Researcher: The target is the HTH-type transcriptional regulator Xre from Streptococcaceae: MVTSKIFFKRLRKLRFRYGLTQNELAEIIGIKRNTYSDWENGKTEPSFENLIKLADLFEVSLDCLLGRE

The starting nanobody, numbered sequentially along its chain, is: QVQLVESGGGLVQAGGSLRLSCAASRRNDSLVIMAWFRQAPGKEREFVAKIGIRISYTTYGDSVKGRFTISRDKGKNTVYLQMDSLKPEDTAVYYCAAFEFSEIDDDIVIKEYWGQGTQVTVSS

The two are predicted to dock like this:
């Protein structure tokens, strides 16, 4: 389980840097808003597919997204 | 400091069209959103439309969805609001807004910039 504060903090910062609400970001990647919200709050983890979608959307590496740099 | 300059407002008959423009005075790589709001006399300011700078994701207020289109120039911080099928209820001062993201000690800071507004009047 990815429970690092780094991951959900970084995810939230990237969302704000792109000017997106949770609902808008969820719509872009094709999931429900509460599913996305659970990721930002550390309740559940994204699938590998959704991690790739997030990394592609934000134009960052998976290492960057997951806090490994 | 970012200054926003609106143009394109005016008087138009119901059913007509107008195109508003908003230009930012400087490039600011920290801008994340540009948006349009409006305020009719005696009412609170109402969200109209927004567009993302890094990605062109657009969102509209329910009252204008399907009639208004927000767009921006590639490579410039200029946004447009194409207003079609105008109604008297669309009469308002239209304000351009821009939102700047920054980080201070891991905290997110959002700065707002507002234009002076441009009057749109739709006669019946």
């Amino acid at each position: 389980m990815v429970t690092s504060k780094i991951f959900f903090k970084r995810l939230r910062k990237l969302r704000f840097r792109y000017g997106l609400t949770q609902n808008e970001l969820a719509e872009i990647i094709g999931i429900k808003r509460n599913t996305y919200s659970d990721w930002e709050n550390g309740k559940t983890e994204p699938s590998f597919e959704n991690l790739i979608k997030l990394a592609d959307l934000f134009e960052v590496s998976l290492d960057c997204l997951l806090g490994r740099e | 400091q970012v200054q926003l300059v609106e143009s394109g407002g005016g008087l138009v008959q119901a059913g007509g069209s107008l195109r508003l423009s908003c230009a930012a005075s400087r490039r600011n790589d920290s801008l994340v959103i540009m948006a349009w709001f409006r305020q009719a006399p005696g009412k609170e300011r109402e969200f109209v439309a927004k567009i993302g700078i890094r990605i062109s994701y657009t969102t509209y207020g329910d009252s204008v969805k399907g009639r208004f289109t927000i767009s921006r120039d590639k490579g410039k911080n200029t946004v447009y609001l194409q207003m079609d099928s105008l109604k008297p209820e669309d009469t308002a001062v239209y304000y351009c807004a821009a939102f700047e993201f920054s980080e201070i000690d891991d905290d997110i800071v959002i700065k707002e910039y507002w234009g002076q507004g441009t009057q749109v009047t739709v006669s019946s």

Modeller: All structures and binding outcomes here are computed rather than measured.

Researcher: I need a binder at least as good as the start. Does T59->S/F101->W/E103->N clear that bar?

Modeller: No, it is predicted to fall far short. Originally, T59 in CDR2 hydrogen-bonds to target E24, while in CDR3, F101 rests against target F16 and R17, and E103 forms a salt bridge with target K13. The mutant has no reliable pose. Lost charge or a bulkier ring could be responsible, but the effects cannot be separated.

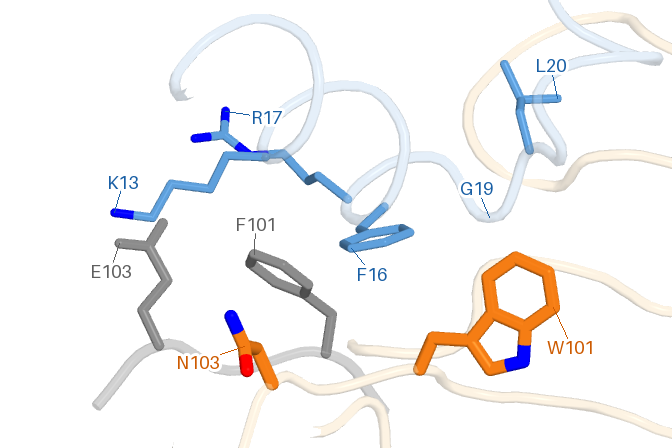
F101->W and E103->N near target K13, F16 and R17, with old side chains gray, new ones orange and target residues blue. Each close-up shows one of several predicted models, with close polar atoms joined by dashes; the text goes by what most predictions agree on, which may be fewer bonds.

Researcher: Should F101->Y go into the affinity-maturation round?

Modeller: Yes, it is predicted to boost binding, and this becomes the working design. Tyrosine keeps the ring against target F16 and R17. Its hydroxyl may suit the polar surroundings of that arginine, though no new contact explains the gain.

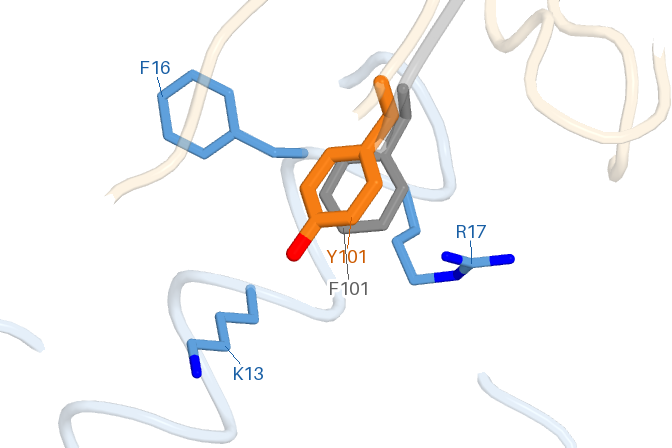
F101->Y beside target K13, F16 and R17.

Researcher: How would you characterise the impact of R54->A/T59->V/I108->T on the bound state?

Modeller: It is greatly destabilised in the prediction, with no dependable pose. In the working design, R54 in CDR2 touches target Y18 and the like-charged R17, and I108 in CDR3 covers target R12, K13 and F16. Both substitutions reduce the surface available for packing, and valine cannot make T59's hydrogen bond to target E24. Any of these might matter.

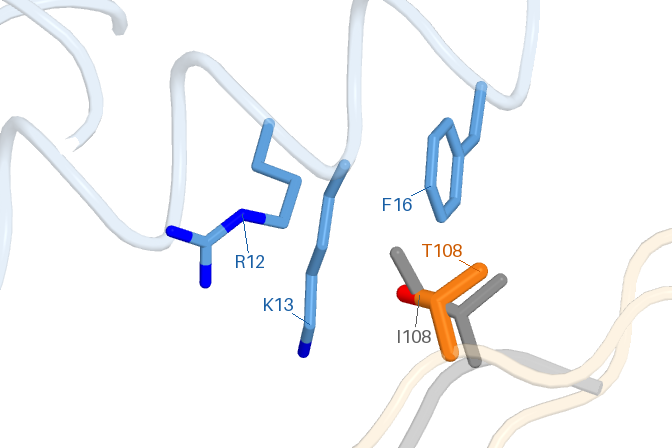
I108->T beside target R12, K13 and F16.

Researcher: Does Y101->R make this a weaker binder?

Modeller: Yes, predicted binding is much weaker, and the placement becomes uncertain. The mutation removes the ring lying against target F16 and R17 and brings positive charge near target K13 and R17. Poorer packing and repulsion probably both contribute.

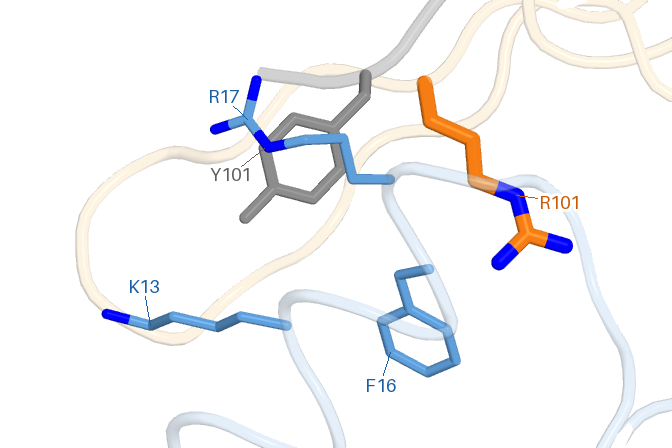
Y101->R beside target K13, F16 and R17.

Researcher: Does I55->Y/I108->Y at least match the working design?

Modeller: No, it is expected to fall well below it. In CDR2, Y55 keeps target Y18 but trades L20 for I28 and L57. Y108 retains target F16 while losing R12 and K13. The binder also loses D106's salt bridge to target K13 and I110's contact with target F16. The larger rings may be displacing their neighbours.

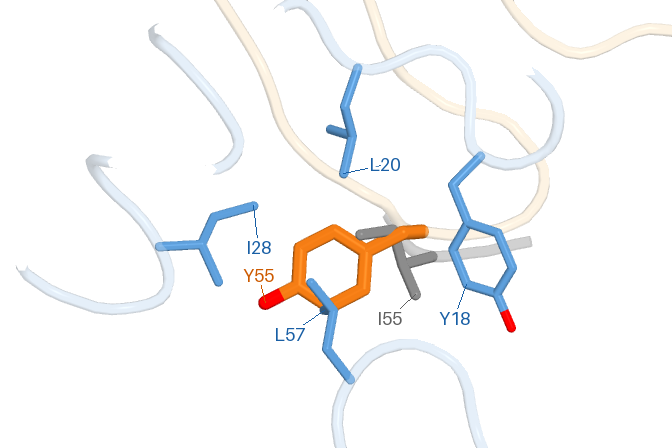
I55->Y among target Y18, L20, I28 and L57.

Researcher: Is I33->E/Y101->L worth including in maturation?

Modeller: No, it seems to undermine predicted binding severely, leaving no credible pose. I33 in CDR1 normally lies against target G19, where a charged side chain could be costly to bury. Leucine also removes the aromatic ring beside target F16 and R17, so either mutation could be responsible.

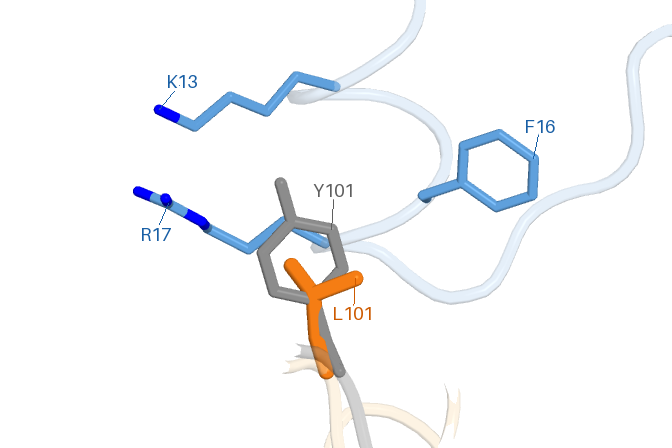
Y101->L beside target K13, F16 and R17.

Researcher: What does S30->N do to the bound state?

Modeller: The modelled bound state is essentially unaltered. Neither serine nor asparagine at this CDR1 position makes lasting contact with the target, which probably explains the tolerance. The working design keeps S30.

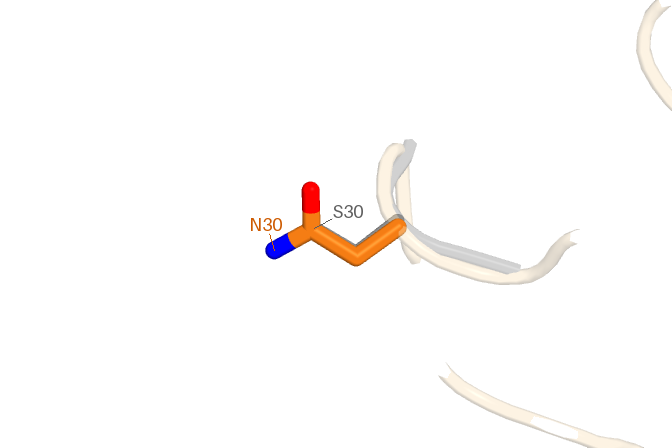
S30->N, with no target residue close enough to be drawn.

Researcher: Does I33->P/Y101->E/E103->Q weaken binding?

Modeller: Yes, greatly in the prediction, and no pose is trustworthy. Proline may distort CDR1 beside target G19, glutamate replaces the ring against target F16 and R17, and glutamine cannot keep the salt bridge to target K13. Their separate costs are unknown.

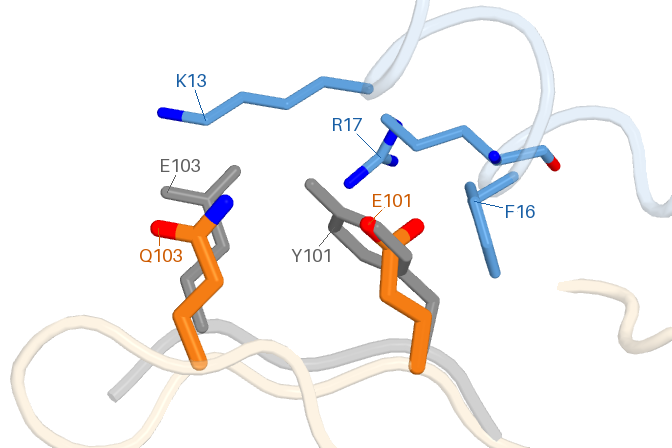
Y101->E and E103->Q laid onto the earlier design's pose, beside target K13, F16 and R17.

Researcher: Does I33->V/D106->N meet the standard of the working design?

Modeller: Yes, it roughly matches it in predicted binding, though it is not carried forward. Valine still touches target G19. In CDR3, D106's salt bridges to target K9 and K13 give way to a hydrogen bond from N106 to K13. That suggests the charge at 106 is dispensable, perhaps because water competes for such surface interactions.

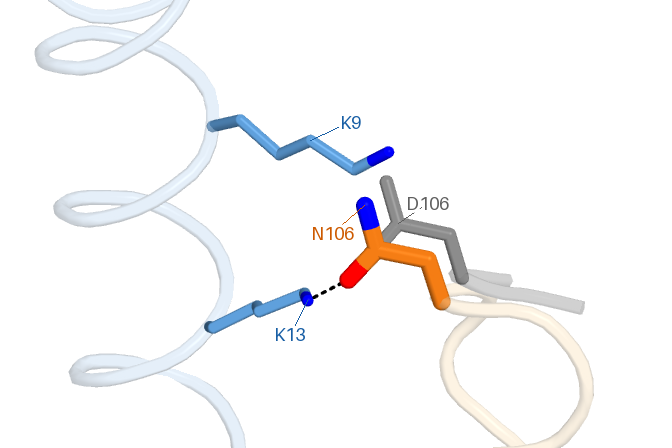
D106->N beside target K9 and K13.

Researcher: Should Y101->L on its own go into maturation?

Modeller: No, it is expected to reduce binding. Leucine still touches target F16 and R17, and binder E103 gains a salt bridge to R17. However, binder V32 loses target G19, D106 loses target K9, and I108 loses target R12. I infer that a flat ring seats the loops better than a branched side chain. The drop is smaller than with I33->E/Y101->L, so I33->E probably adds its own penalty.

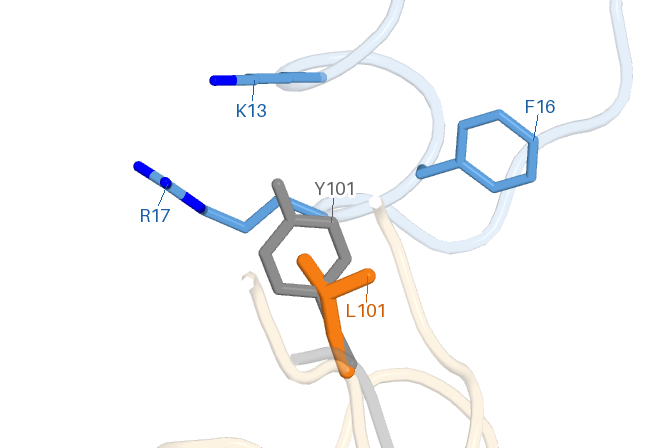
Y101->L beside target K13, F16 and R17.

Researcher: How does R54->I/Y101->Q/I108->E affect the bound state?

Modeller: It is predicted to be heavily destabilised, with no convincing pose. Position 54 loses its charge beside target R17 and Y18, while both hydrophobic side chains at 101 and 108 become polar. Stripping those partners from target F16 is a plausible cause, although no mutation is isolated.

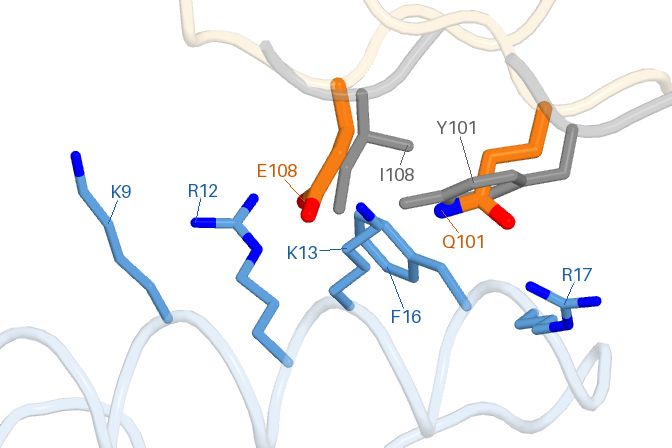
I108->E and Y101->Q near target K9, R12, K13, F16 and R17.

Researcher: Is the I108->P/I110->Y mutant a weaker binder?

Modeller: No, it is predicted to be stronger, and becomes the working design. P108 preserves the contacts with target R12, K13 and F16. Nearby in CDR3, Y110 touches target F16 as isoleucine does, and adds a hydrogen bond to its backbone. Binder R54 loses contact with target R17. The new bond and a loop stiffened by proline could both help, but the credit belongs to the pair.

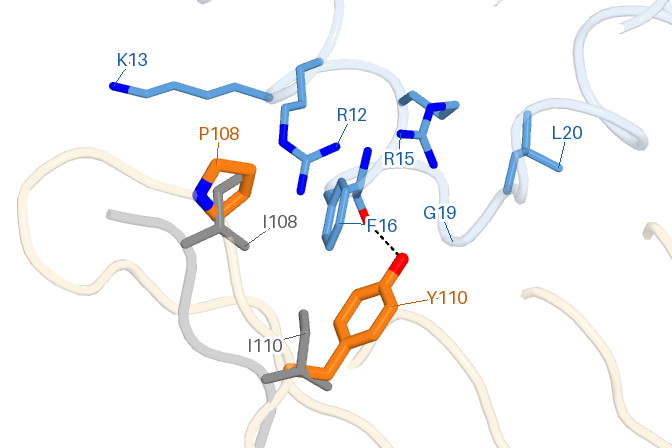
I108->P and I110->Y near target R12, K13, R15 and F16.

Researcher: I need to keep that level. Does Y57->F/Y101->F/Y110->H manage it?

Modeller: No, its predicted binding falls far short. In CDR2, F57 still lies against target L20, E24 and I28, but lacks the hydroxyl that bonds to target E27. F101 and H110 retain their predecessors' contacts, including the backbone bond from 110. The missing bond to E27 is a suspect, but Y101->F also reverses an earlier gain, and histidine may contribute.

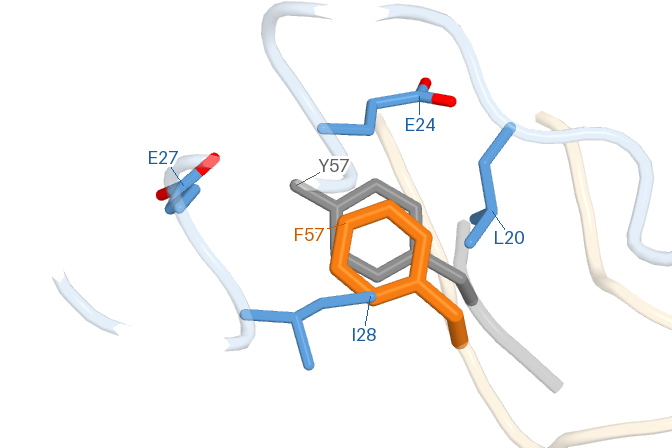
Y57->F among target L20, E24, E27 and I28.

Researcher: Would you take G52->A/R54->I/D106->G into maturation?

Modeller: Yes, it seems to improve predicted binding, so it is the new working design. In CDR2, A52 touches target G19, where glycine makes no steady contact. I54 keeps target Y18 while removing positive charge near a basic helix. G106 replaces the salt bridge to target K13 with a hydrogen bond from its own backbone. Snugger packing and less repulsion are plausible reasons, though the contributions are unresolved.

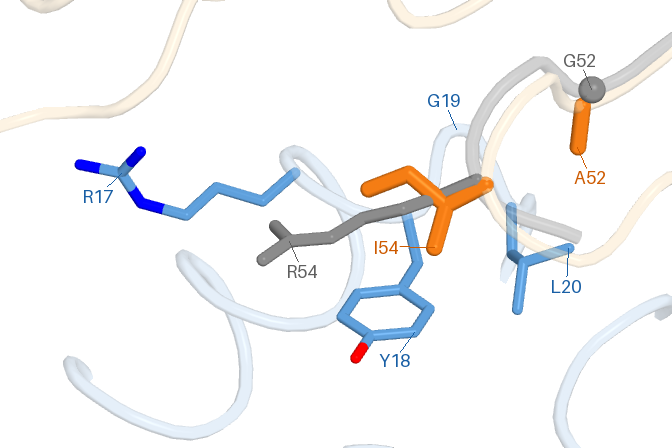
R54->I and G52->A near target R17, Y18, G19 and L20.

Researcher: What is the impact of S30->N/I55->L on the bound state?

Modeller: It is about as stable in the prediction, so the working design stands. N30 makes no persistent contact. L55 keeps target Y18 and exchanges target L20 for L57, suggesting that this hydrophobic patch accepts either similarly sized side chain.

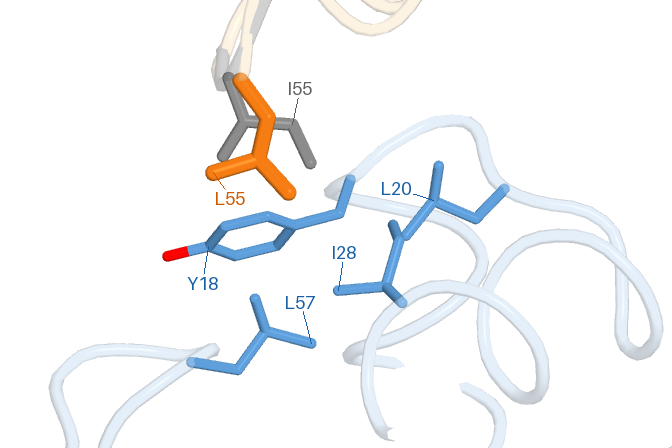
I55->L among target Y18, L20, I28 and L57.

Researcher: Does I33->S/A52->T/P108->K make binding weaker?

Modeller: Yes, it is predicted to be weaker. T52 still touches target G19, but S33 does not, and K108 leaves target R12, K13 and F16, possibly repelled by the positive charges. Binder I54 gains target R17, while Y101 loses it, and G106 and Y110 lose their hydrogen bonds. Much of CDR3 appears to loosen.

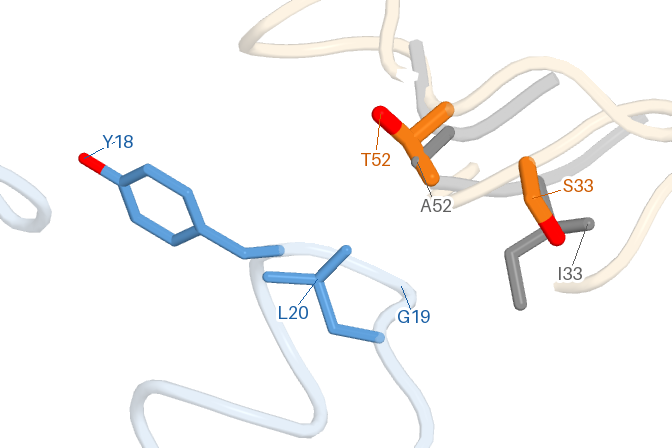
A52->T and I33->S beside target Y18, G19 and L20.

Researcher: Is S30->N/D107->E at least as good as the working design?

Modeller: Yes, it is predicted to be about level, and is not adopted. N30 again has no steady partner. At the edge of the CDR3 contact, D107 grazes target K9 and E107 grazes target R12, so lengthening the acid seems to change little.

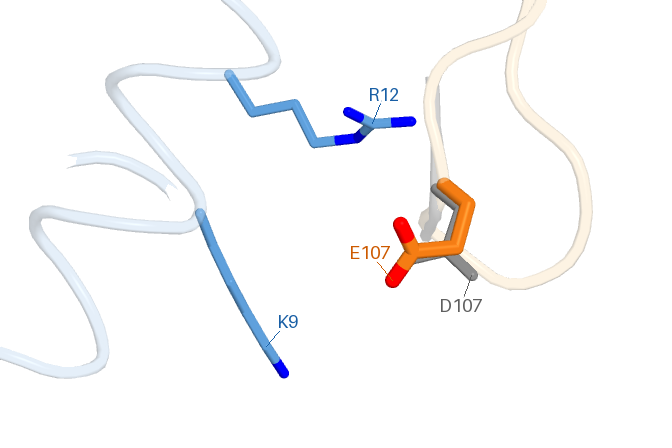
D107->E near target K9 and R12.

Researcher: Does V32->W/Y101->E/P108->W belong in maturation?

Modeller: No, it is expected to undermine binding badly, and yields no reliable pose. V32 in CDR1 fits against target R17 and G19, and P108 against target R12, K13 and F16. Tryptophan may crowd either site, while glutamate again removes the ring at 101.

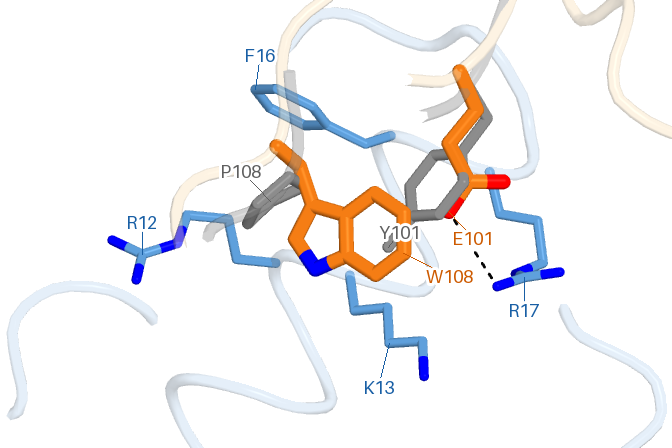
P108->W and Y101->E near target R12, K13, F16 and R17.

Researcher: Which design is best overall?

Modeller: The one carrying G52->A/R54->I/F101->Y/D106->G/I108->P/I110->Y, which has a confidently modelled interface and is predicted to bind far better than the start: QVQLVESGGGLVQAGGSLRLSCAASRRNDSLVIMAWFRQAPGKEREFVAKIAIIISYTTYGDSVKGRFTISRDKGKNTVYLQMDSLKPEDTAVYYCAAFEYSEIDGDPVYKEYWGQGTQVTVSS

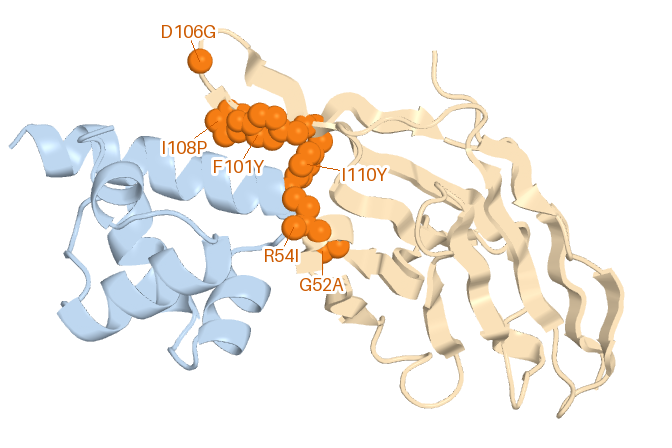
The final complex, with the target pale blue, the binder pale orange and side chains that differ from the start as orange spheres.

Researcher: What does this target want from a binder?

Modeller: The predictions favor surrounding target F16 with CDR3 rings: tyrosine at 101, compact proline at 108, and tyrosine at 110 bonding to the target backbone. Position 101 has the clearest evidence, with tyrosine ahead of phenylalanine, leucine and especially arginine.

Around target Y18, G19 and L20, they favor modest hydrophobic side chains: valine at 32, isoleucine or valine at 33, alanine at 52, isoleucine at 54, and isoleucine or leucine at 55.

The best design also retains polar links from binder K50 and T59 to target E24, K50 to the target G19 backbone, Y57 to target E27, and E103 to target K13, though none is tested alone. Positions 30 and 107 tolerate conservative changes, and 106 seems not to need a charge.

The predictions argue against losing the ring at 101 or placing positive charge there. Less certainly, since the evidence comes from combined mutations, they disfavor polar residues at 33 and 108, and bulky aromatics at 32, 55 and 108.